# Fitting a nanobody to dihydrofolate reductase type 1

The starting design was a nanobody (VHH) seated against loops and helices of dihydrofolate reductase type 1 from Escherichia coli. All structures and binding effects described here were predicted by computation, and none was measured.

Target sequence: MKLSLMVAISKNGVIGNGPDIPWSAKGEQLLFKAITYNQWLLVGRKTFESMGALPNRKYAVVTRSSFTSDNENVLIFPSIKDALTNLKKITDHVIVSGGGEIYKSLIDQVDTLHISTIDIEPEGDVYFPEIPSNFRPVFTQDFASNINYSYQIWQKG

Starting nanobody: QVQLQESGGGLVQAGGSLRLSCTTSGRTSSINSVSWFRQAPGEEREFVGAINLFGGSTYYADSVKGRFTISRDNAKNTFYLQMNSLKTEDTAVYYCAARLEGFISTREEFYDYWGQGTQVTVSS

A model of the two together, with the target as the first chain:
Amino acid sequence: MKLSLMVAISKNGVIGNGPDIPWSAKGEQLLFKAITYNQWLLVGRKTFESMGALPNRKYAVVTRSSFTSDNENVLIFPSIKDALTNLKKITDHVIVSGGGEIYKSLIDQVDTLHISTIDIEPEGDVYFPEIPSNFRPVFTQDFASNINYSYQIWQKG
Amino acid sequence: QVQLQESGGGLVQAGGSLRLSCTTSGRTSSINSVSWFRQAPGEEREFVGAINLFGGSTYYADSVKGRFTISRDNAKNTFYLQMNSLKTEDTAVYYCAARLEGFISTREEFYDYWGQGTQVTVSS
């Protein structure tokens, strides 16, 4: 089973501030939707509650709480290990989609990174972990918007 | 473009309940989330709660959590703020706002369209 990771990061490494993403870059969510279309997303409960169950995706939500969902496209697991064990039985590709604790736990196990770097340096309290040194960028596309952003694909090797 | 109109404000005794409505029109299919904000006289506008339109997940300010509930009626393009156990501190003008792109946010500057507001007055 292949693991990919999708994240938007500010230039100073921020991915969150309390409950919020501390920017709004027009078009960046459309890029997220395009990359995650018809994919399984692995997310923490807080990120899932903020994002919602976007159509044409399936979700594996990791939480130790009594969180439940009646959405047929949402599965709930008590741990990352349980989620990955069960997901490998039903898909060959999972996209790690946050939040900060999920990214930190899994970044050393992912094969591909999809990184949007947002041209802003906001205050924040959630940071993306250091990218392992065995990743290399293999694709870059710049986008002009109200806040410019640069999308990159990184691969191991 | 999106238009929002609040209704249902009024005078209510402390401990009482009130339900606000936010009716949306225009390009409503482009809305990702709807939030309620409120502003008391002489104060900055503050976040109350929000709902995403993809699965109906909600998020609430600590000051209203457990007392206020946001819900949606897709058939009527209408969002509700059910306010229970009202306190005099809940007296404010209540606004609904729509965000076209992005997750739920507590920051008012990330919302693209705003209603005119409806007054809620809680008497002791």

Residues are numbered sequentially along each chain, not by an antibody scheme. The binder's CDR3 lay along target residues 20 to 29, with F103 against the target's I21, S50 and M51. CDR2 met target residues 49 to 55 and P19, while N32 in CDR1 hydrogen-bonded to the target's Q29. Every swap was made in the binder, on the best design so far.

## 1. E101->S/R107->K

This pair of CDR3 swaps was strongly disfavored by the calculation. E101 had rested against the target's K26 and Q29 and hydrogen-bonded to the backbone of G27 and Q29, whereas R107 had only grazed the target's D20 and P22. Serine may have been too short to replace glutamate, but no reliable pose emerged to show this.

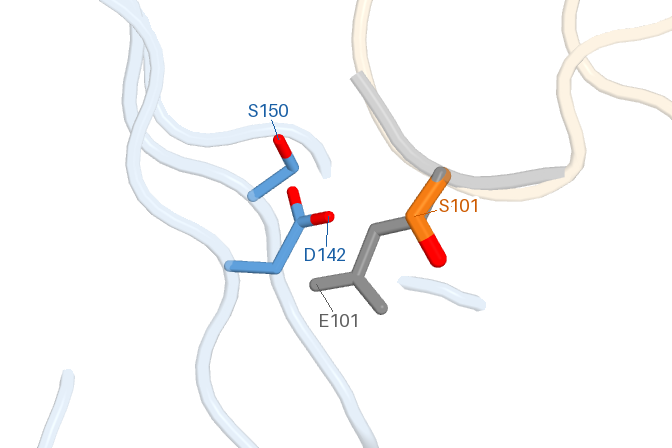
E101->S near target D142 and S150, with the old binder laid onto the new pose, the old side chain gray, the new one orange and target residues blue. Each close-up shows one of several predicted models, with close polar atoms joined by dashes; the text goes by what most predictions agree on, which may be fewer bonds.

## 2. N52->L/T106->Y

With these swaps the modelled interface deteriorated sharply. N52 in CDR2 had hydrogen-bonded to the backbone of the target's E49, and T106 in CDR3 had held the target's D20 through backbone and side chain. Leucine's side chain cannot hydrogen-bond, and tyrosine is much bulkier than threonine, so either could explain why the binder found no definite position.

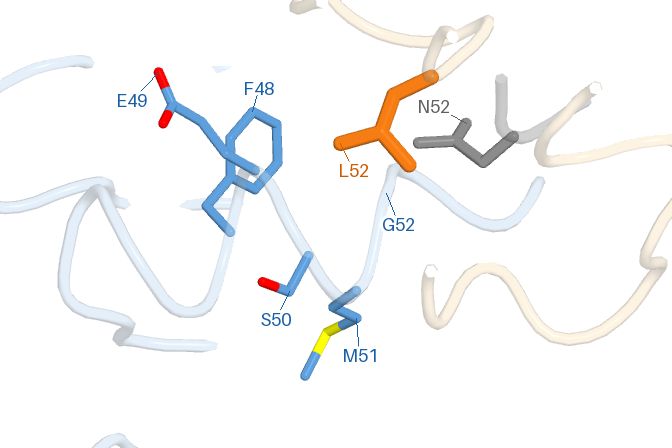
N52->L beside target residues F48 to G52.

## 3. R99->P/F103->R

This CDR3 variant was far inferior by the score, and its placement was uncertain. R99 had hydrogen-bonded to the target's S24, and F103 had lain against its I21, S50 and M51. Proline restricts the backbone and may have distorted the loop, although the trial did not separate the swaps.

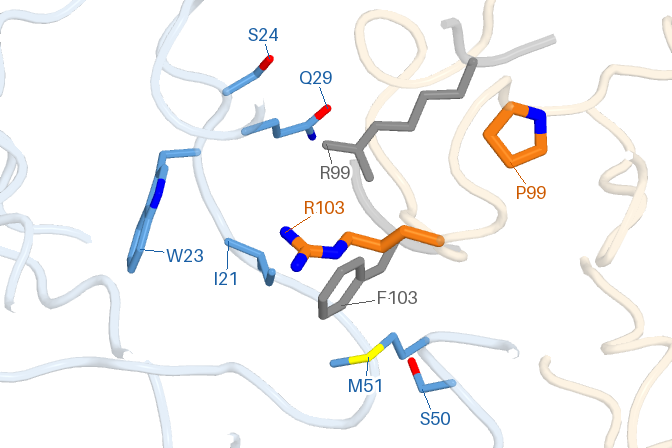
R99->P/F103->R with target I21, W23, S24, Q29, S50 and M51.

## 4. N32->D/F103->W

These swaps made the design less likely to bind, by the model. In CDR1, D32 traded the hydrogen bond to the target's Q29 for a salt bridge with its K33. The larger W103 kept the target's I21 and M51, left S50 and reached Q29, F32 and L54. Broader contact did not make a better predicted fit.

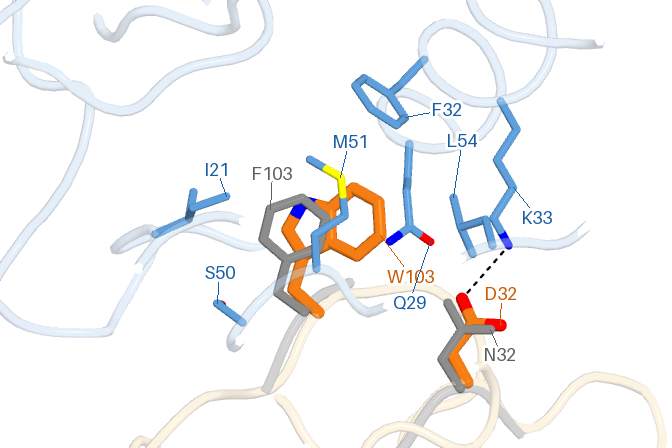
N32->D/F103->W among target I21, Q29, F32, K33, M51 and L54.

## 5. R99->S/R107->H

The calculation heavily disfavored replacing both of these CDR3 arginines. R99 had bonded to the target's S24, R107 had been marginal, and the variant gave no trustworthy pose. Lost reach or lost positive charge may have been responsible.

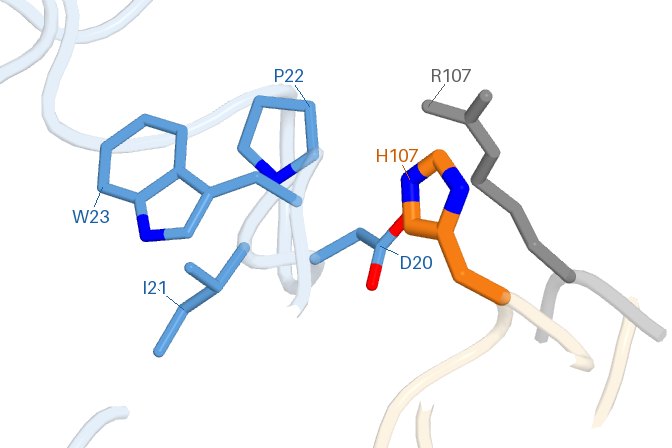
R107->H beside target D20, I21, P22 and W23.

## 6. N52->F/F54->I

These CDR2 swaps left the binder much less likely to bind, by the model. N52 had bonded to the target's E49 backbone, while F54 had covered its G52, L54 and P55 and paired with the A53 backbone. The new complex was too uncertain to interpret, but as in trial 2, a hydrophobic residue at binder position 52 may have suited the polar backbone poorly.

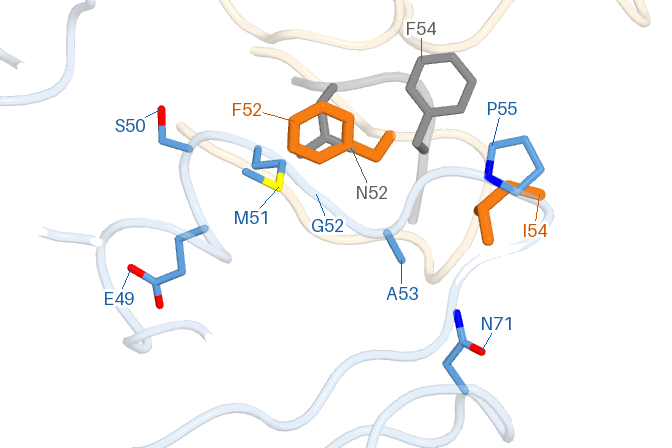
N52->F/F54->I near target E49 to A53, P55 and N71.

## 7. F54->Q/F110->Y

This combination was inferior by the score. Q54 kept the backbone bond to the target's A53 and contact with its L54, but lost G52 and P55. In CDR3, Y110 stayed against the target's P22, W23 and S24 and added hydrogen bonds to the P22 and W23 backbone. Those bonds may not have repaid the lost packing or the cost of stripping water from a hydroxyl.

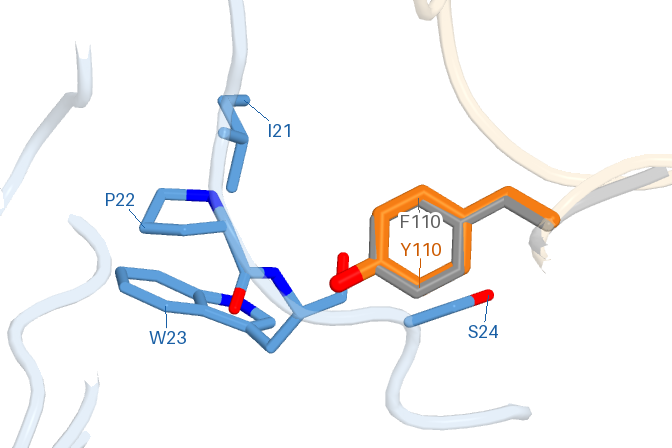
F110->Y against target I21, P22, W23 and S24.

## 8. N32->D

Alone, this swap left the score essentially unchanged. D32 again exchanged the target's Q29 for a salt bridge with K33, while the binder's E101 and G102 lost hydrogen bonds to the target's G27 and Q29, respectively. The setback in trial 4 therefore probably came from the tryptophan, alone or in combination.

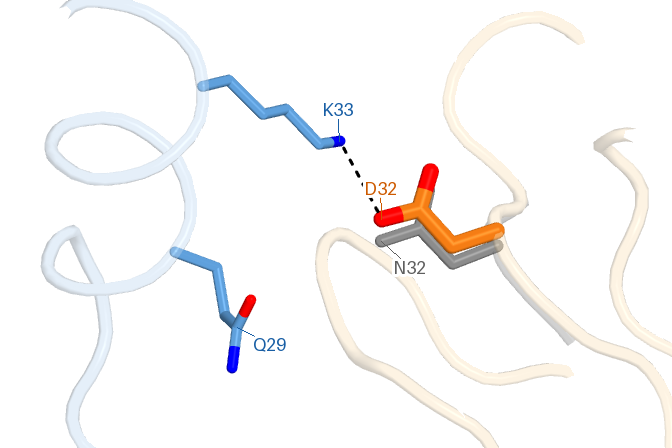
N32->D with target Q29 and K33.

## 9. F103->Q

The calculation neither favored nor disfavored this swap. Q103 still lay against the target's I21 and S50, though no longer M51. An aromatic ring was apparently dispensable here, perhaps because the methylene groups of a polar side chain can also pack.

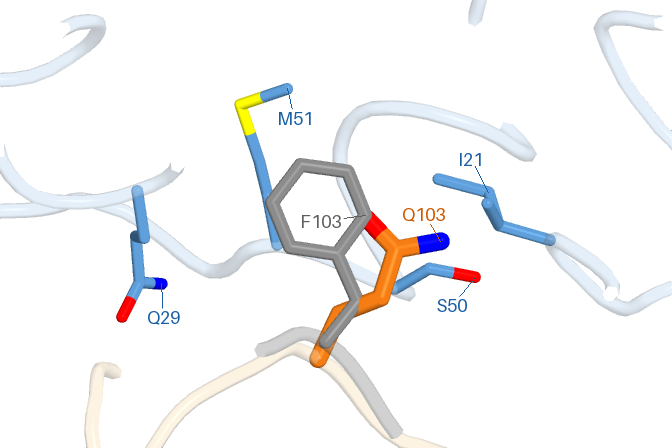
F103->Q among target I21, Q29, S50 and M51.

## 10. S57->R/G102->Y

With these larger side chains, the design stayed about level by the score. R57 in CDR2 added a salt bridge to the target's E49, which serine had merely touched, and reached its F67, but also approached its like-charged R45. Y102 in CDR3 kept the backbone bond to the target's Q29, packed against Q29, K33 and L54, and hydrogen-bonded to K33. Repulsion and the loss of hydrogen bonds from the binder's N32 and R99 may have cancelled these gains.

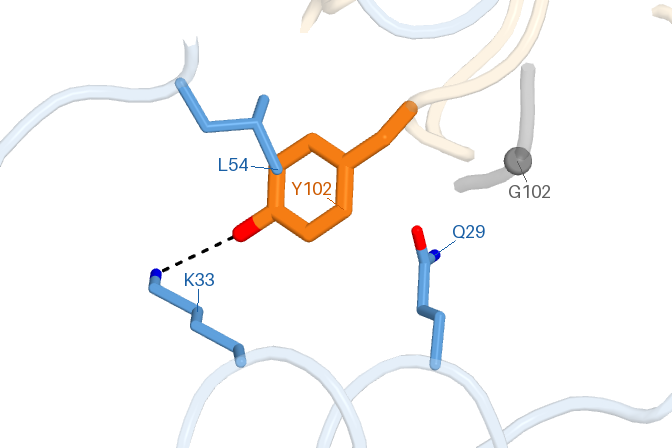
G102->Y with target Q29, K33 and L54.

## 11. F110->K

This single swap made the modelled interface deteriorate severely, leaving no dependable pose. The phenyl ring had rested on the target's P22, W23 and S24. A flexible, charged lysine was probably a poor substitute for that flat, nonpolar face.

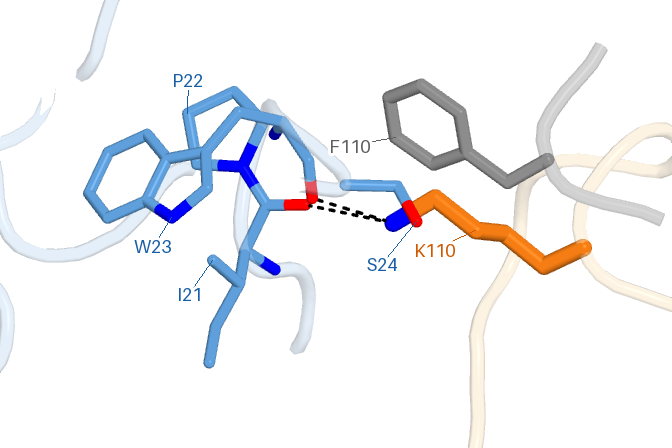
F110->K beside target I21, P22, W23 and S24.

## 12. N52->H/F103->L

The pair proved far inferior by the score, so the starting design remained the best design so far. No credible pose showed what became of N52's bond to the target's E49 or of F103's packing. Position 103 had tolerated glutamine, whereas every variant replacing N52 had fared badly, which cast suspicion on the histidine without isolating it.

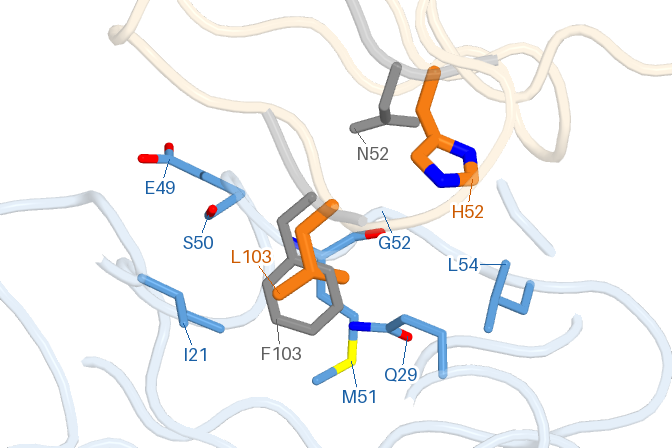
N52->H/F103->L near target I21, Q29, E49 to G52 and L54.

## 13. F54->N/F103->R

These swaps were slightly favored by the calculation, and both were carried forward. N54 gave up the target's P55 but kept G52, L54 and the backbone bond to A53. R103 lay against the target's I21, S50 and M51 as phenylalanine had, presumably using its long aliphatic stem. The binder's S57 also gained a hydrogen bond to the target's E49 backbone. Tolerance of arginine here suggested that proline had been the trouble in trial 3.

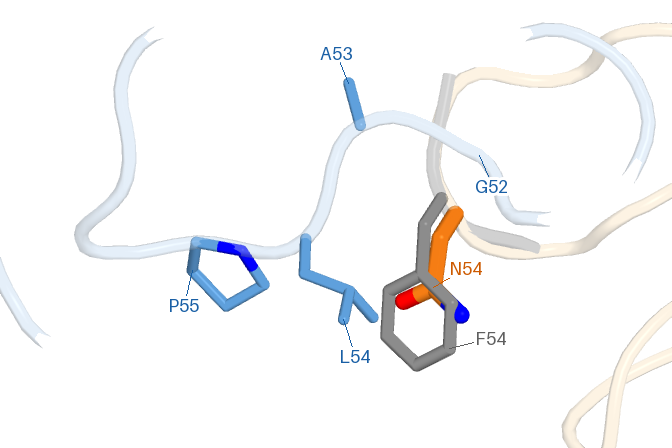
F54->N with target G52, A53, L54 and P55.

## 14. S33->T/S57->G

The modelled interface improved greatly with this pair, which gave the new best design so far. Binder position 33, in CDR1, made no steady target contact before or after. At position 57, serine's packing and hydrogen bond gave way to a backbone-to-backbone bond between glycine and the target's E49.

The binder's N52 now settled against the target's E49 and S50, and its N32 bonded to the target's M51 backbone, although some contacts lapsed, including R99's bond to the target's S24. Removing a side chain may have let CDR2 sit closer, but an indirect contribution from T33 could not be excluded.

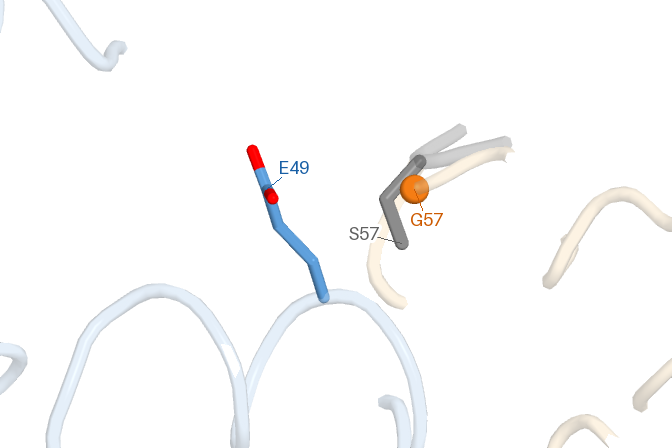
S57->G beside target E49, with the old binder laid onto the new pose.

## 15. I104->L

This CDR3 swap was slightly superior by the score and was kept. L104 preserved isoleucine's backbone bond and packing with the target's S50 but lost contact with its P19. The contacts did not explain the small gain.

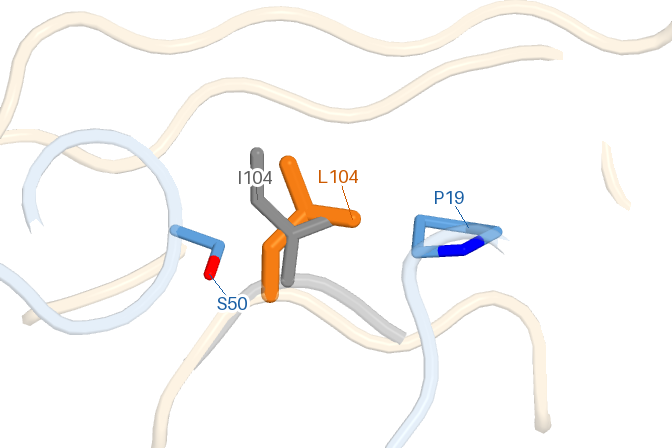
I104->L with target P19 and S50.

## 16. N54->E/R107->S

Against the best design so far, this variant was much less likely to bind, by the model. E54 formed a salt bridge with the target's K33 and touched its L54, and the pose shifted so that the backbone bond to the target's A53 passed to the binder's G55. R107 had by now been bonding to the target's P22 backbone, whereas S107 only brushed its D20. The contacts that the binder's N32 and N52 had gained in trial 14 also disappeared.

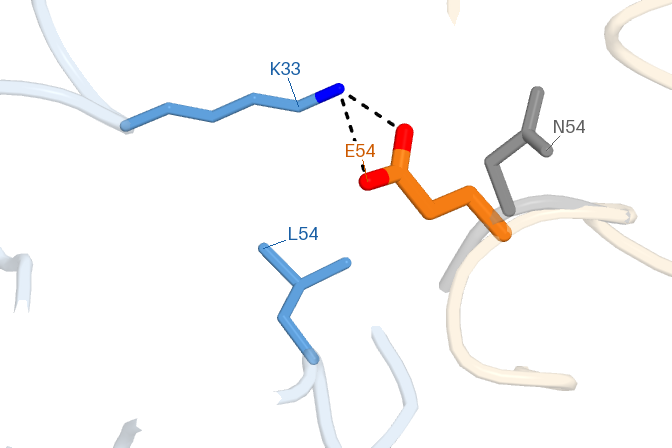
N54->E near target K33 and L54, with the old binder laid onto the new pose.

## 17. E101->I/R107->N

The calculation strongly disfavored these swaps. E101 had been making a backbone bond to the target's Q29 and a salt bridge with its K33, while nonpolar I101 simply leaned on Q29. The shorter N107 lost the bond to the target's P22, and the same contacts of the binder's N32 and N52 vanished. Either swap could have caused the decline.

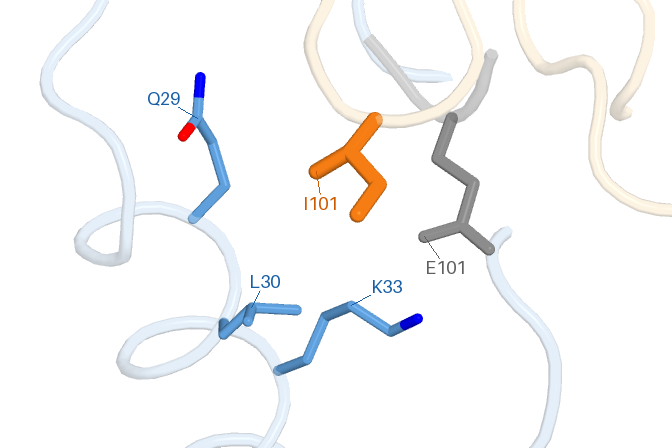
E101->I beside target Q29, L30 and K33.

## 18. G55->V/R107->V

With these valines the modelled interface deteriorated markedly. V55 in CDR2 pressed against the target's F48, E49 and G52, which glycine had scarcely reached, but V107 lost the bond to the target's P22. The binder's N32 and N52 again lost their trial 14 contacts. Valine may have crowded CDR2, though the losses shared with trials 16 and 17 pointed toward the removal of R107.

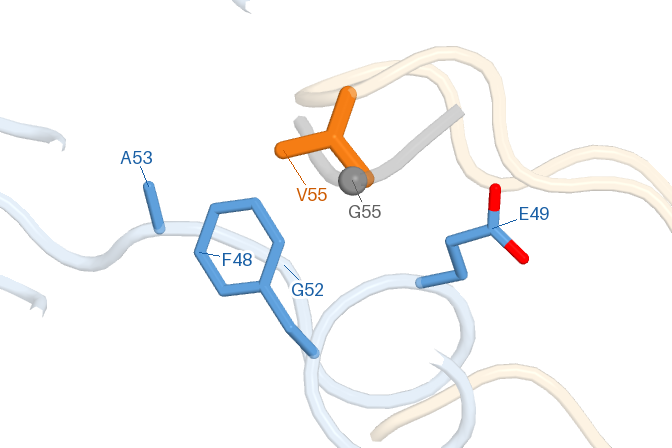
G55->V with target F48, E49, G52 and A53.

## The final design and what the target wants

The best design overall came from trial 15 and carried S33->T/F54->N/S57->G/F103->R/I104->L. It was far superior to the start by the score, and its interface was predicted with confidence.

Final nanobody: QVQLQESGGGLVQAGGSLRLSCTTSGRTSSINTVSWFRQAPGEEREFVGAINLNGGGTYYADSVKGRFTISRDNAKNTFYLQMNSLKTEDTAVYYCAARLEGRLSTREEFYDYWGQGTQVTVSS

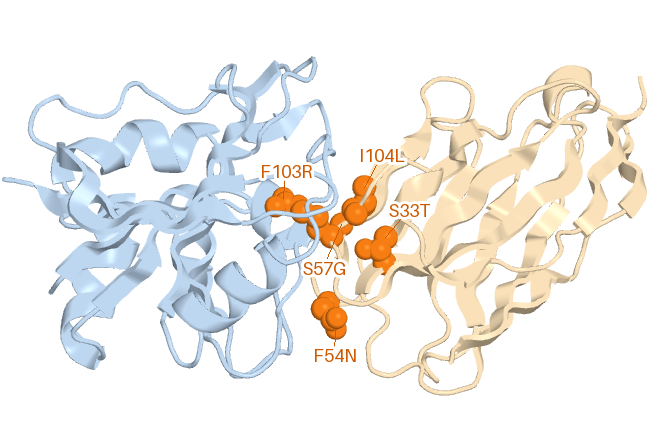
The final complex, with the target pale blue, the binder pale orange and the side chains that differ from the start as orange spheres.

The predictions favored a close fit to the target's backbone from E49 to A53. Compact binder residues supplied it: asparagines at 32, 52 and 54 and glycine at 57, which arrived together with T33. The binder's L104 added a backbone bond to the target's S50. Binder position 103 accepted phenylalanine, glutamine or arginine, each able to lie against the target's I21 and S50.

Along the target's loop from P19 to S24, the favored binder placed Y59 on P19, the small hydroxyl residues S105 and T106 at D20, a long R107 at the P22 backbone and an aromatic F110 on W23 and S24. Its acidic E101 paired with the target's K33.

The clearest swap to avoid, by the model, was lysine at binder position 110, and tryptophan at 103 was probably harmful too. Replacing the binder's N52, R99, E101 or R107 was always disfavored, though these swaps came only in pairs, and R99 had no steady contact in the final design. Swaps that added salt bridges or bulky rings brought no predicted gain, and the calculation favored a snug, hydrogen-bonded fit to the target's backbone.